# Fitting a helical minibinder to a STAS/SEC14 domain

A surface rich in tryptophan, methionine and isoleucine poses a problem of fit: a binder has to cover bulky, greasy side chains while accommodating the charges and backbone groups among them. The site here belongs to a STAS/SEC14 domain-containing protein from Planctomycetia, and the binder is a helical miniprotein of 90 residues.

Target sequence: MAIQLSENADAKLLDVRVSGKLTAEDYGSFEPAVEALISQVGKIHVLFVMHDFHGWEMGAVWEDIKFATKHCSDISKIAMVGDSNWEKWMAMICKPFTLSTVKYFDAADEAAAKAWLSEE

Starting binder: SERRARRRELRRALRILLRRLEKAKEMLHEDDDAEELYRRARDAFDHAREALEDFDDGDDDVDERLDRLERRLRRVASLMAAILEELRRQ

All structures and outcomes here are computed predictions, and none comes from an experiment. Each round applies mutations to the best design so far, and mutated positions always belong to the binder.

## The flank of helix 1

Round 1 changes R to I at position 15 and E to D at position 30, neither of which steadily touches the target. Computed binding is essentially unchanged. The new residues also stay off the interface, which probably explains the indifference, and neither is kept.

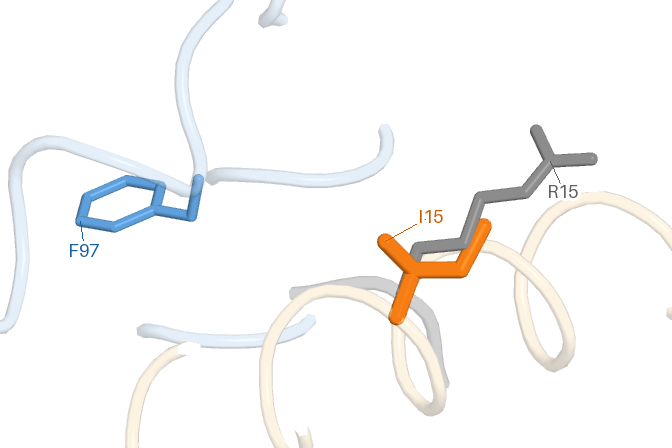
R to I at position 15 with target F97, showing the old side chain in gray, the new one in orange and the target in blue. The close-ups each come from a single predicted structure, whose polar contacts are dashed; the text counts only contacts that most of the models share.

Round 2 changes R to Q at position 19, K to R at 23, A to I at 51 and R to I at 88. Binder R19 grazes target F97, K23 grazes target M92, A51 has no steady contact, and R88 lies near the like charge of target K21. The calculation has no clear preference, so the starting design stays. Q19 meets target F97 and hydrogen-bonds to its backbone, and I88 rests on target W86 and W89, but R23 approaches the positive target K95. Gains and costs may cancel.

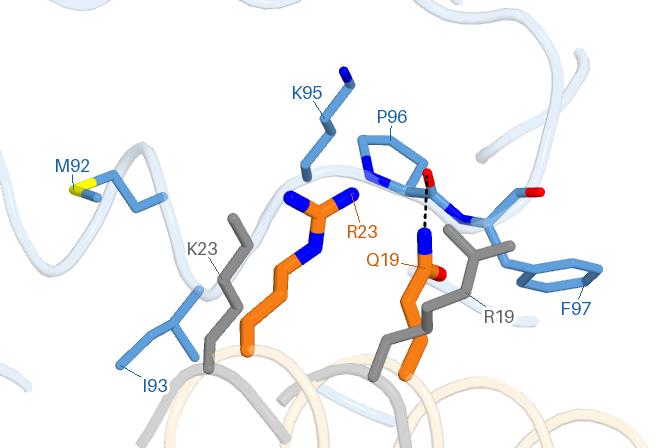
R to Q at position 19 and K to R at 23, with target M92, K95 and F97.

## The end of helix 3 and its neighbors

Round 3 changes S to E at position 78, L to F at 84 and E to D at 85. Binder S78 touches target M58, L84 has no steady partner, and E85 forms a salt bridge with target K21. Computed binding goes up, and all three mutations are kept. Positions 78 and 85 retain their partners, while F84 settles against target W56, M90 and I93, with a backbone hydrogen bond to target W86. The ring's reach into this hydrophobic patch is the likeliest reason, though it is not tested alone.

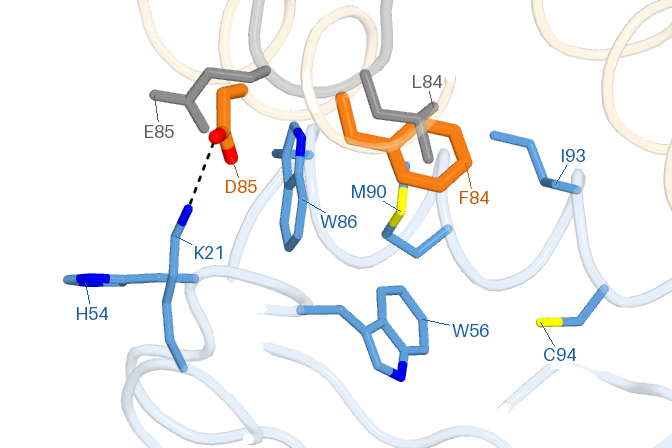
L to F at position 84 and E to D at 85, with target K21, W56, W86, M90 and I93.

Round 4 changes L to F at position 28, a loop site off the interface, and L to M at 87, where leucine leans on target W89. The calculation favors the pair, and both carry forward. F28 has no steady partner, and M87 only brushes target W86, W89, M90 and I93, so the contacts do not clearly explain the gain.

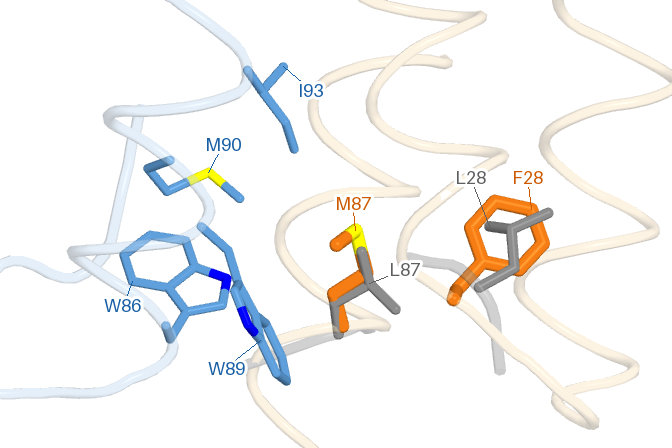
L to M at position 87 and L to F at 28, with target W86, W89, M90 and I93.

Round 5 changes L to V at position 14, R to I at 15, K to R at 23 and E to F at 78. The first two lack steady contacts, K23 touches target I93, and E78 touches target M58. Computed binding rises, and the set is kept. R23 now hydrogen-bonds to the backbone of target I93 and K95 and lies against target I93 and F97. F78 covers target M58 and G59, while binder A81 leaves target V61. Both R23 and F78 plausibly help, although the same arginine makes no such bonds in round 2, so its surroundings seem to matter.

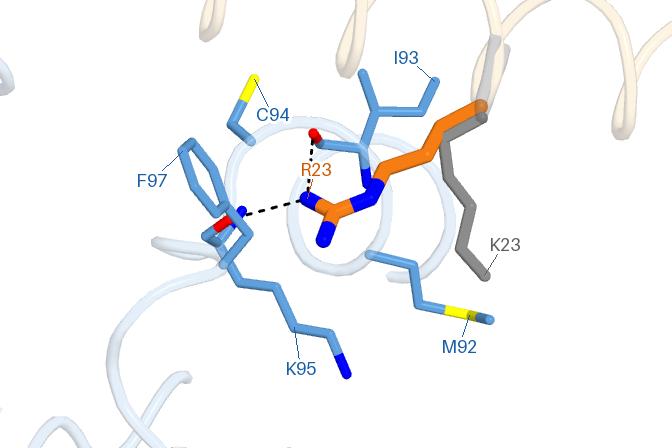
K to R at position 23, with target I93, K95 and F97.

Round 6 changes E to K at position 70, D to E at 85 and R to P at 88. Binder E70 contacts target W62, D85 pairs with target K21, and R88 lies against target H54 and W86. Computed binding drops sharply, and the set is discarded. K70 and E85 keep those partners, but P88 only skims target W86, and binder F84 loses its backbone hydrogen bond. Proline, which lacks the amide hydrogen a helix relies on, may distort this end of helix 3.

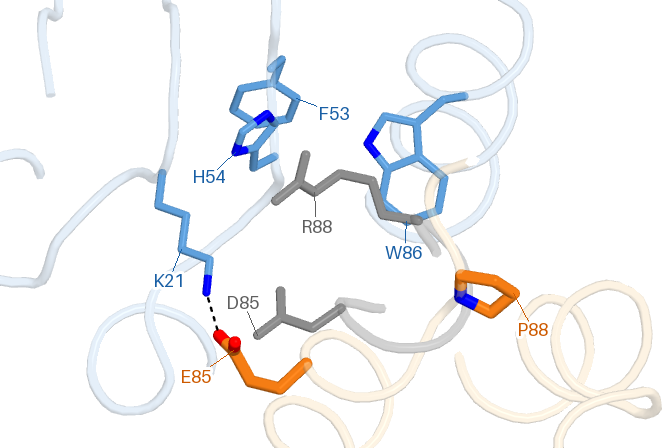
R to P at position 88 and D to E at 85, with target K21, H54 and W86.

## Around target I93 and C94

Round 7 changes R to N at position 20, M to D at 27 and A to S at 77. Binder R20 forms a salt bridge with target D64, lies along target I65, I93 and C94, and hydrogen-bonds to the C94 backbone. M27 covers target W89, M92 and I93, and A77 meets target V61 and W62. The calculation strongly disfavors the set, which is dropped. S77 keeps its contacts, but N20 scarcely reaches the target, D27 retains only target W89, adding a hydrogen bond there, and binder R23 loses its backbone bonds. Short polar side chains probably leave this greasy surface poorly covered.

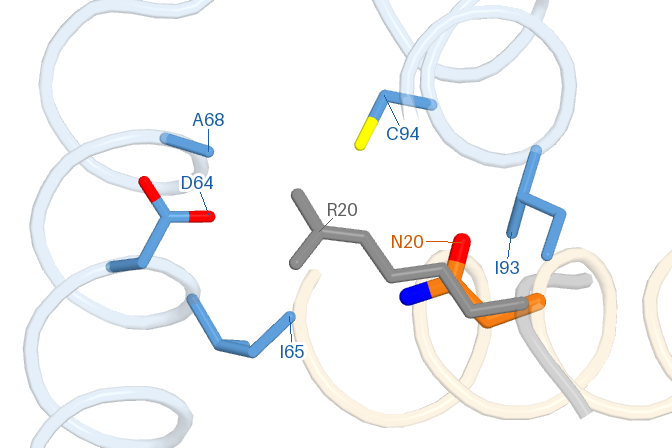
R to N at position 20, with target D64, I65, I93 and C94.

Round 8 changes I to V at position 16, R to Q at 19 and R to F at 20. Binder I16 touches target I65, A68 and T69, R19 grazes target F97, and R20 links target D64 and C94. Computed binding falls steeply, and nothing is kept. V16 holds only target I65, and Q19 rests on target F97. F20 preserves the arginine's nonpolar contacts but not its salt bridge or hydrogen bond, suggesting that bulk alone is insufficient here, though the smaller valine may share the blame.

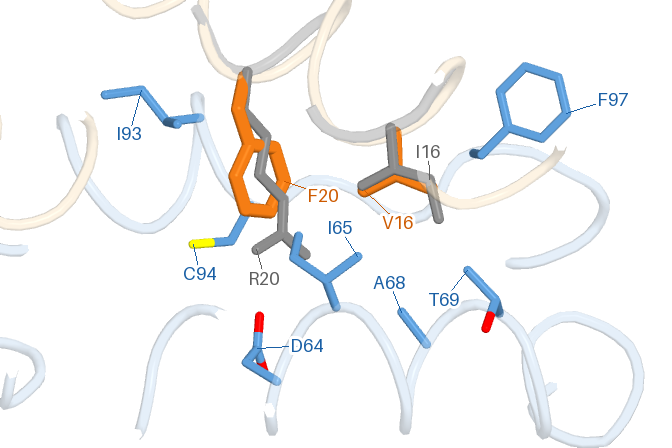
R to F at position 20 and I to V at 16, with target D64, I65, T69 and C94.

Round 9 changes I to V at position 16, R to H at 19, R to K at 23 and L to A at 73. Binder I16 and R19 start as in round 8, R23 grips the target backbone, and L73 touches target W62. The combination is disfavored by the calculation and set aside. H19 meets target F97 and A73 still reaches target W62, but V16 loses target A68 and K23 makes no backbone bonds. Lysine may be a poor substitute for arginine's broad, hydrogen-donating tip.

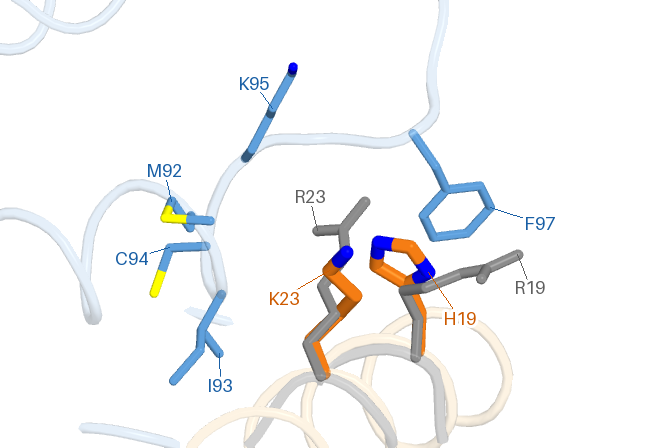
R to K at position 23 and R to H at 19, with target I93, K95 and F97.

Round 10 changes R to Y at position 23, M to A at 27 and F to L at 84. All three old residues touch target I93, with R23 also bonding to backbone and F84 reaching target W56, M90 and C94. Computed binding goes far down, so the mutations are dropped. Y23 lacks the backbone bonds, A27 touches only target W89, and L84 gives up target W56, M90 and C94. Thinner coverage from both helices is the likely cost.

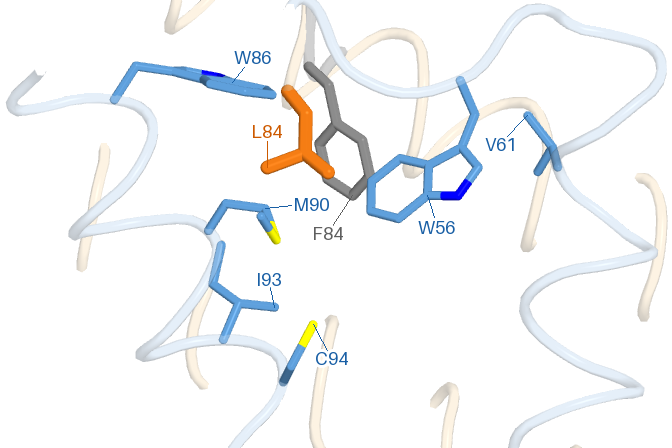
F to L at position 84, with target W56, M90, I93 and C94.

## Along the face of helix 3

Round 11 changes R to F at position 74, which touches target W62, and M to L at 87, which now contacts target M90 and I93. The pair is heavily disfavored by the calculation and is not kept. F74 still meets target W62, but L87 makes only glancing contacts and binder F78 loses target G59. Together with round 4, this suggests that flexible methionine fits position 87 better than branched leucine, although position 74 may also contribute.

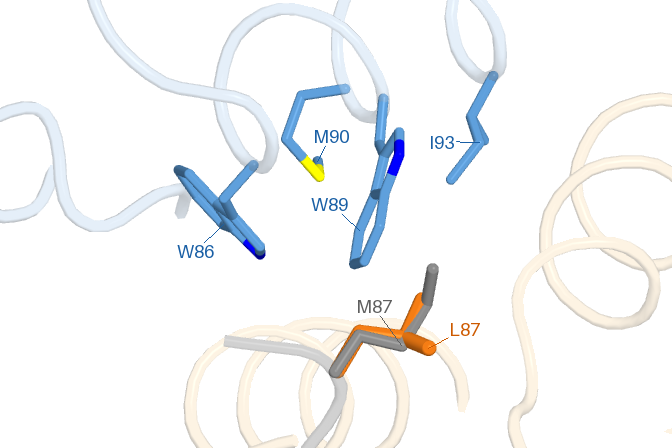
M to L at position 87, with target W86, W89, M90 and I93.

Round 12 changes R to K at position 23, M to F at 80 and F to L at 84. Binder M80 touches target V61, while R23 and F84 start as in round 10. A large fall in computed binding rules the set out. K23 lacks the backbone bonds, L84 loses target W56, W86 and C94, and F80 shifts onto target I93 and C94. The new ring may crowd binder R20, which loses contact with target I65 and I93.

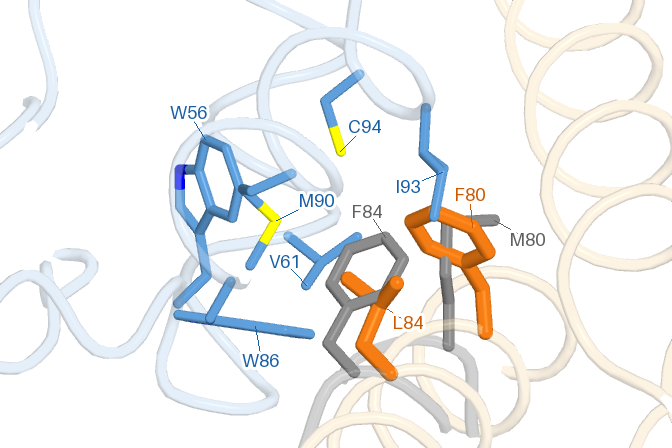
F to L at position 84 and M to F at 80, with target W56, V61, I93 and C94.

Round 13 changes L to A at position 73, beside target W62, and R to I at 88, beside target H54 and W86. Computed binding goes down, and neither is kept. Both new residues retain those partners, but binder F84 loses its backbone hydrogen bond and its contact with target C94. The cost may be indirect, which would fit isoleucine being tolerated at 88 in round 2, before F84 is present.

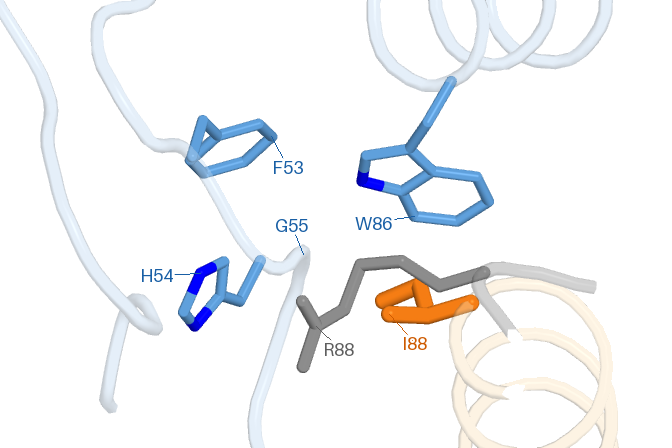
R to I at position 88, with target H54 and W86.

## Around target W62 and M58

Round 14 changes A to R at position 13, D to P at 61 and L to A at 73. Binder A13 and L73 both touch target W62, while binder D61 sits in a loop without steady target contact. The calculation favors this set, making it the best design so far. R13 stretches across target W62, I65 and K66, and A73 keeps its contact, though binder I16 loses target A68. Since A73 also appears in two disfavored sets, the gain more likely comes from arginine's reach or from proline stiffening the loop.

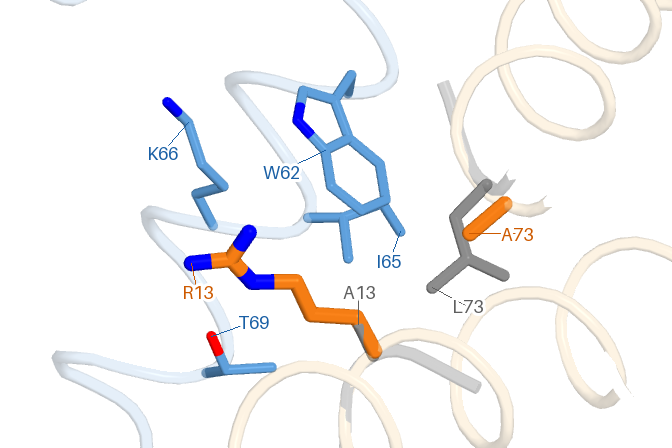
A to R at position 13 and L to A at 73, with target W62, I65 and K66.

Round 15 changes L to N at position 10 and R to Y at 74, both of which lie against target W62. Computed binding plunges, and the pair is dropped. The binder can no longer be placed reliably on the target, so there are no new contacts to interpret. Disturbed packing around that tryptophan is one possible cause.

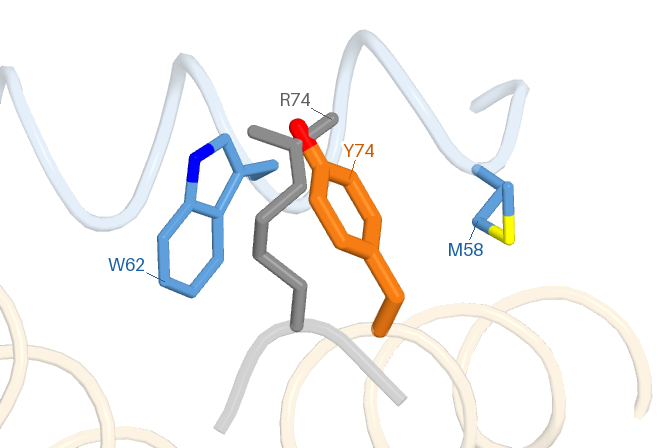
R to Y at position 74, with target M58 and W62.

Round 16 changes A to V at position 24, E to R at 50 and F to E at 78. Binder A24 touches target I93, E50 is off the interface, and F78 covers target M58. The calculation strongly disfavors the result, and it is discarded. These positions keep their partners, but binder M80 loses target V61. Glutamate probably suits a methionine surface less well than phenylalanine does, consistent with round 5, and valine may crowd position 24.

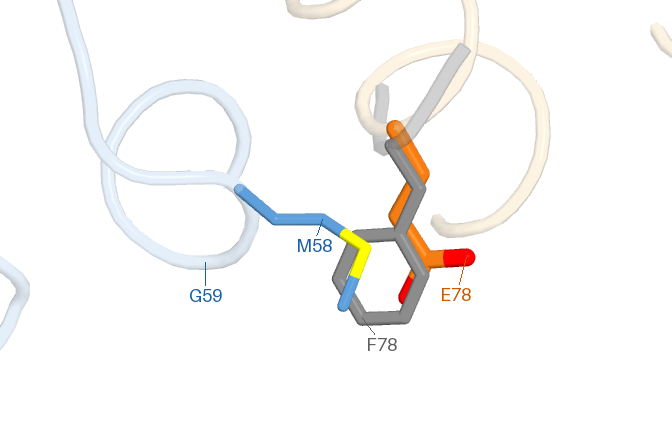
F to E at position 78, with target M58 and G59.

Round 17 changes R to E at position 13, R to Q at 19, R to M at 40 and M to L at 80. Binder R13 spans target W62, I65 and K66, R19 touches target F97, R40 has no steady partner, and M80 meets target V61. Computed binding is much lower, and nothing carries forward. E13 keeps its partners and adds target T69, Q19 stays on target F97, and L80 only grazes target V61. Looser packing at 80 may contribute, but the contacts do not explain so large a loss.

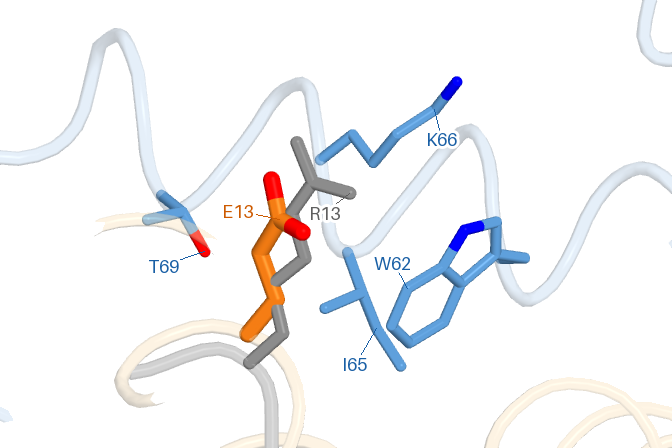
R to E at position 13, with target W62, I65, K66 and T69.

Round 18 changes R to E at position 13, A to V at 24 and R to M at 88. Binder R13 again spans target W62, I65 and K66, A24 touches target I93, and R88 lies on target H54 and W86, hydrogen-bonding to the histidine. The set is disfavored by the calculation and dropped. E13 trades target K66 for T69, and V24 keeps its contact. M88 preserves the packing without the hydrogen bond, and binder F84 loses its backbone bond too. Those polar losses may account for part of the decline.

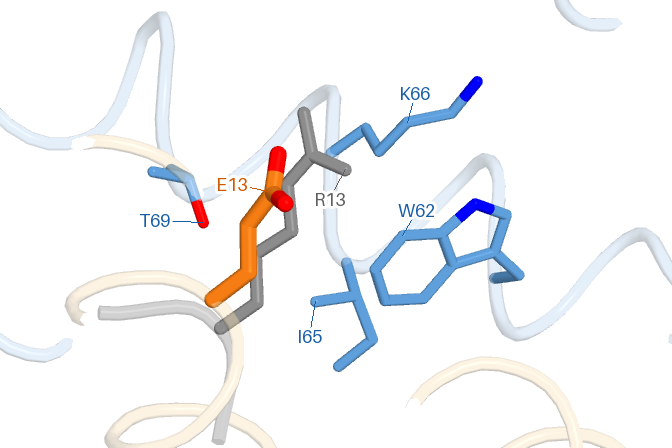
R to E at position 13, shown beside target W62, I65, K66 and T69.

## The interface as a whole

The best design overall comes from round 14 and accumulates the mutations of rounds 3, 4, 5 and 14. Its computed binding is far above that of the start, and its interface is predicted with confidence.

Final binder: SERRARRRELRRRVIILLRRLERAKEMFHEDDDAEELYRRARDAFDHAREALEDFDDGDDPVDERLDRLERRARRVAFLMAAIFDEMRRQ

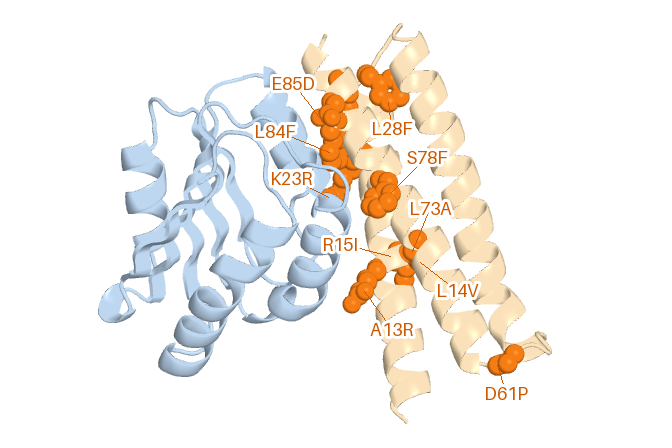
The whole final complex, with the target in pale blue, the binder in pale orange and side chains that differ from the start as orange spheres.

The predictions favor hydrophobic coverage from helices 1 and 3, supported by long side chains with polar tips. Because mutations come in groups, preferences at single positions remain inferences. On helix 3, the favored design places phenylalanine at 84 against target W56, M90, I93 and C94, phenylalanine at 78 over target M58, and flexible methionines at 80 and 87. An acid at 85 pairs with target K21, and arginine at 88 meets target H54 and W86.

On helix 1, the predictions favor arginine at 13 across target W62 and I65, at 20 for the salt bridge to target D64, and at 23 for the backbone of target I93 and K95. Isoleucine at 16, a small alanine at 24 and methionine at 27 complete the nonpolar face.

The disfavored sets suggest avoiding proline at 88, smaller side chains at 16, 27 and 84, acids at 13 and 78, and replacement of the arginines at 20, 23 and 74.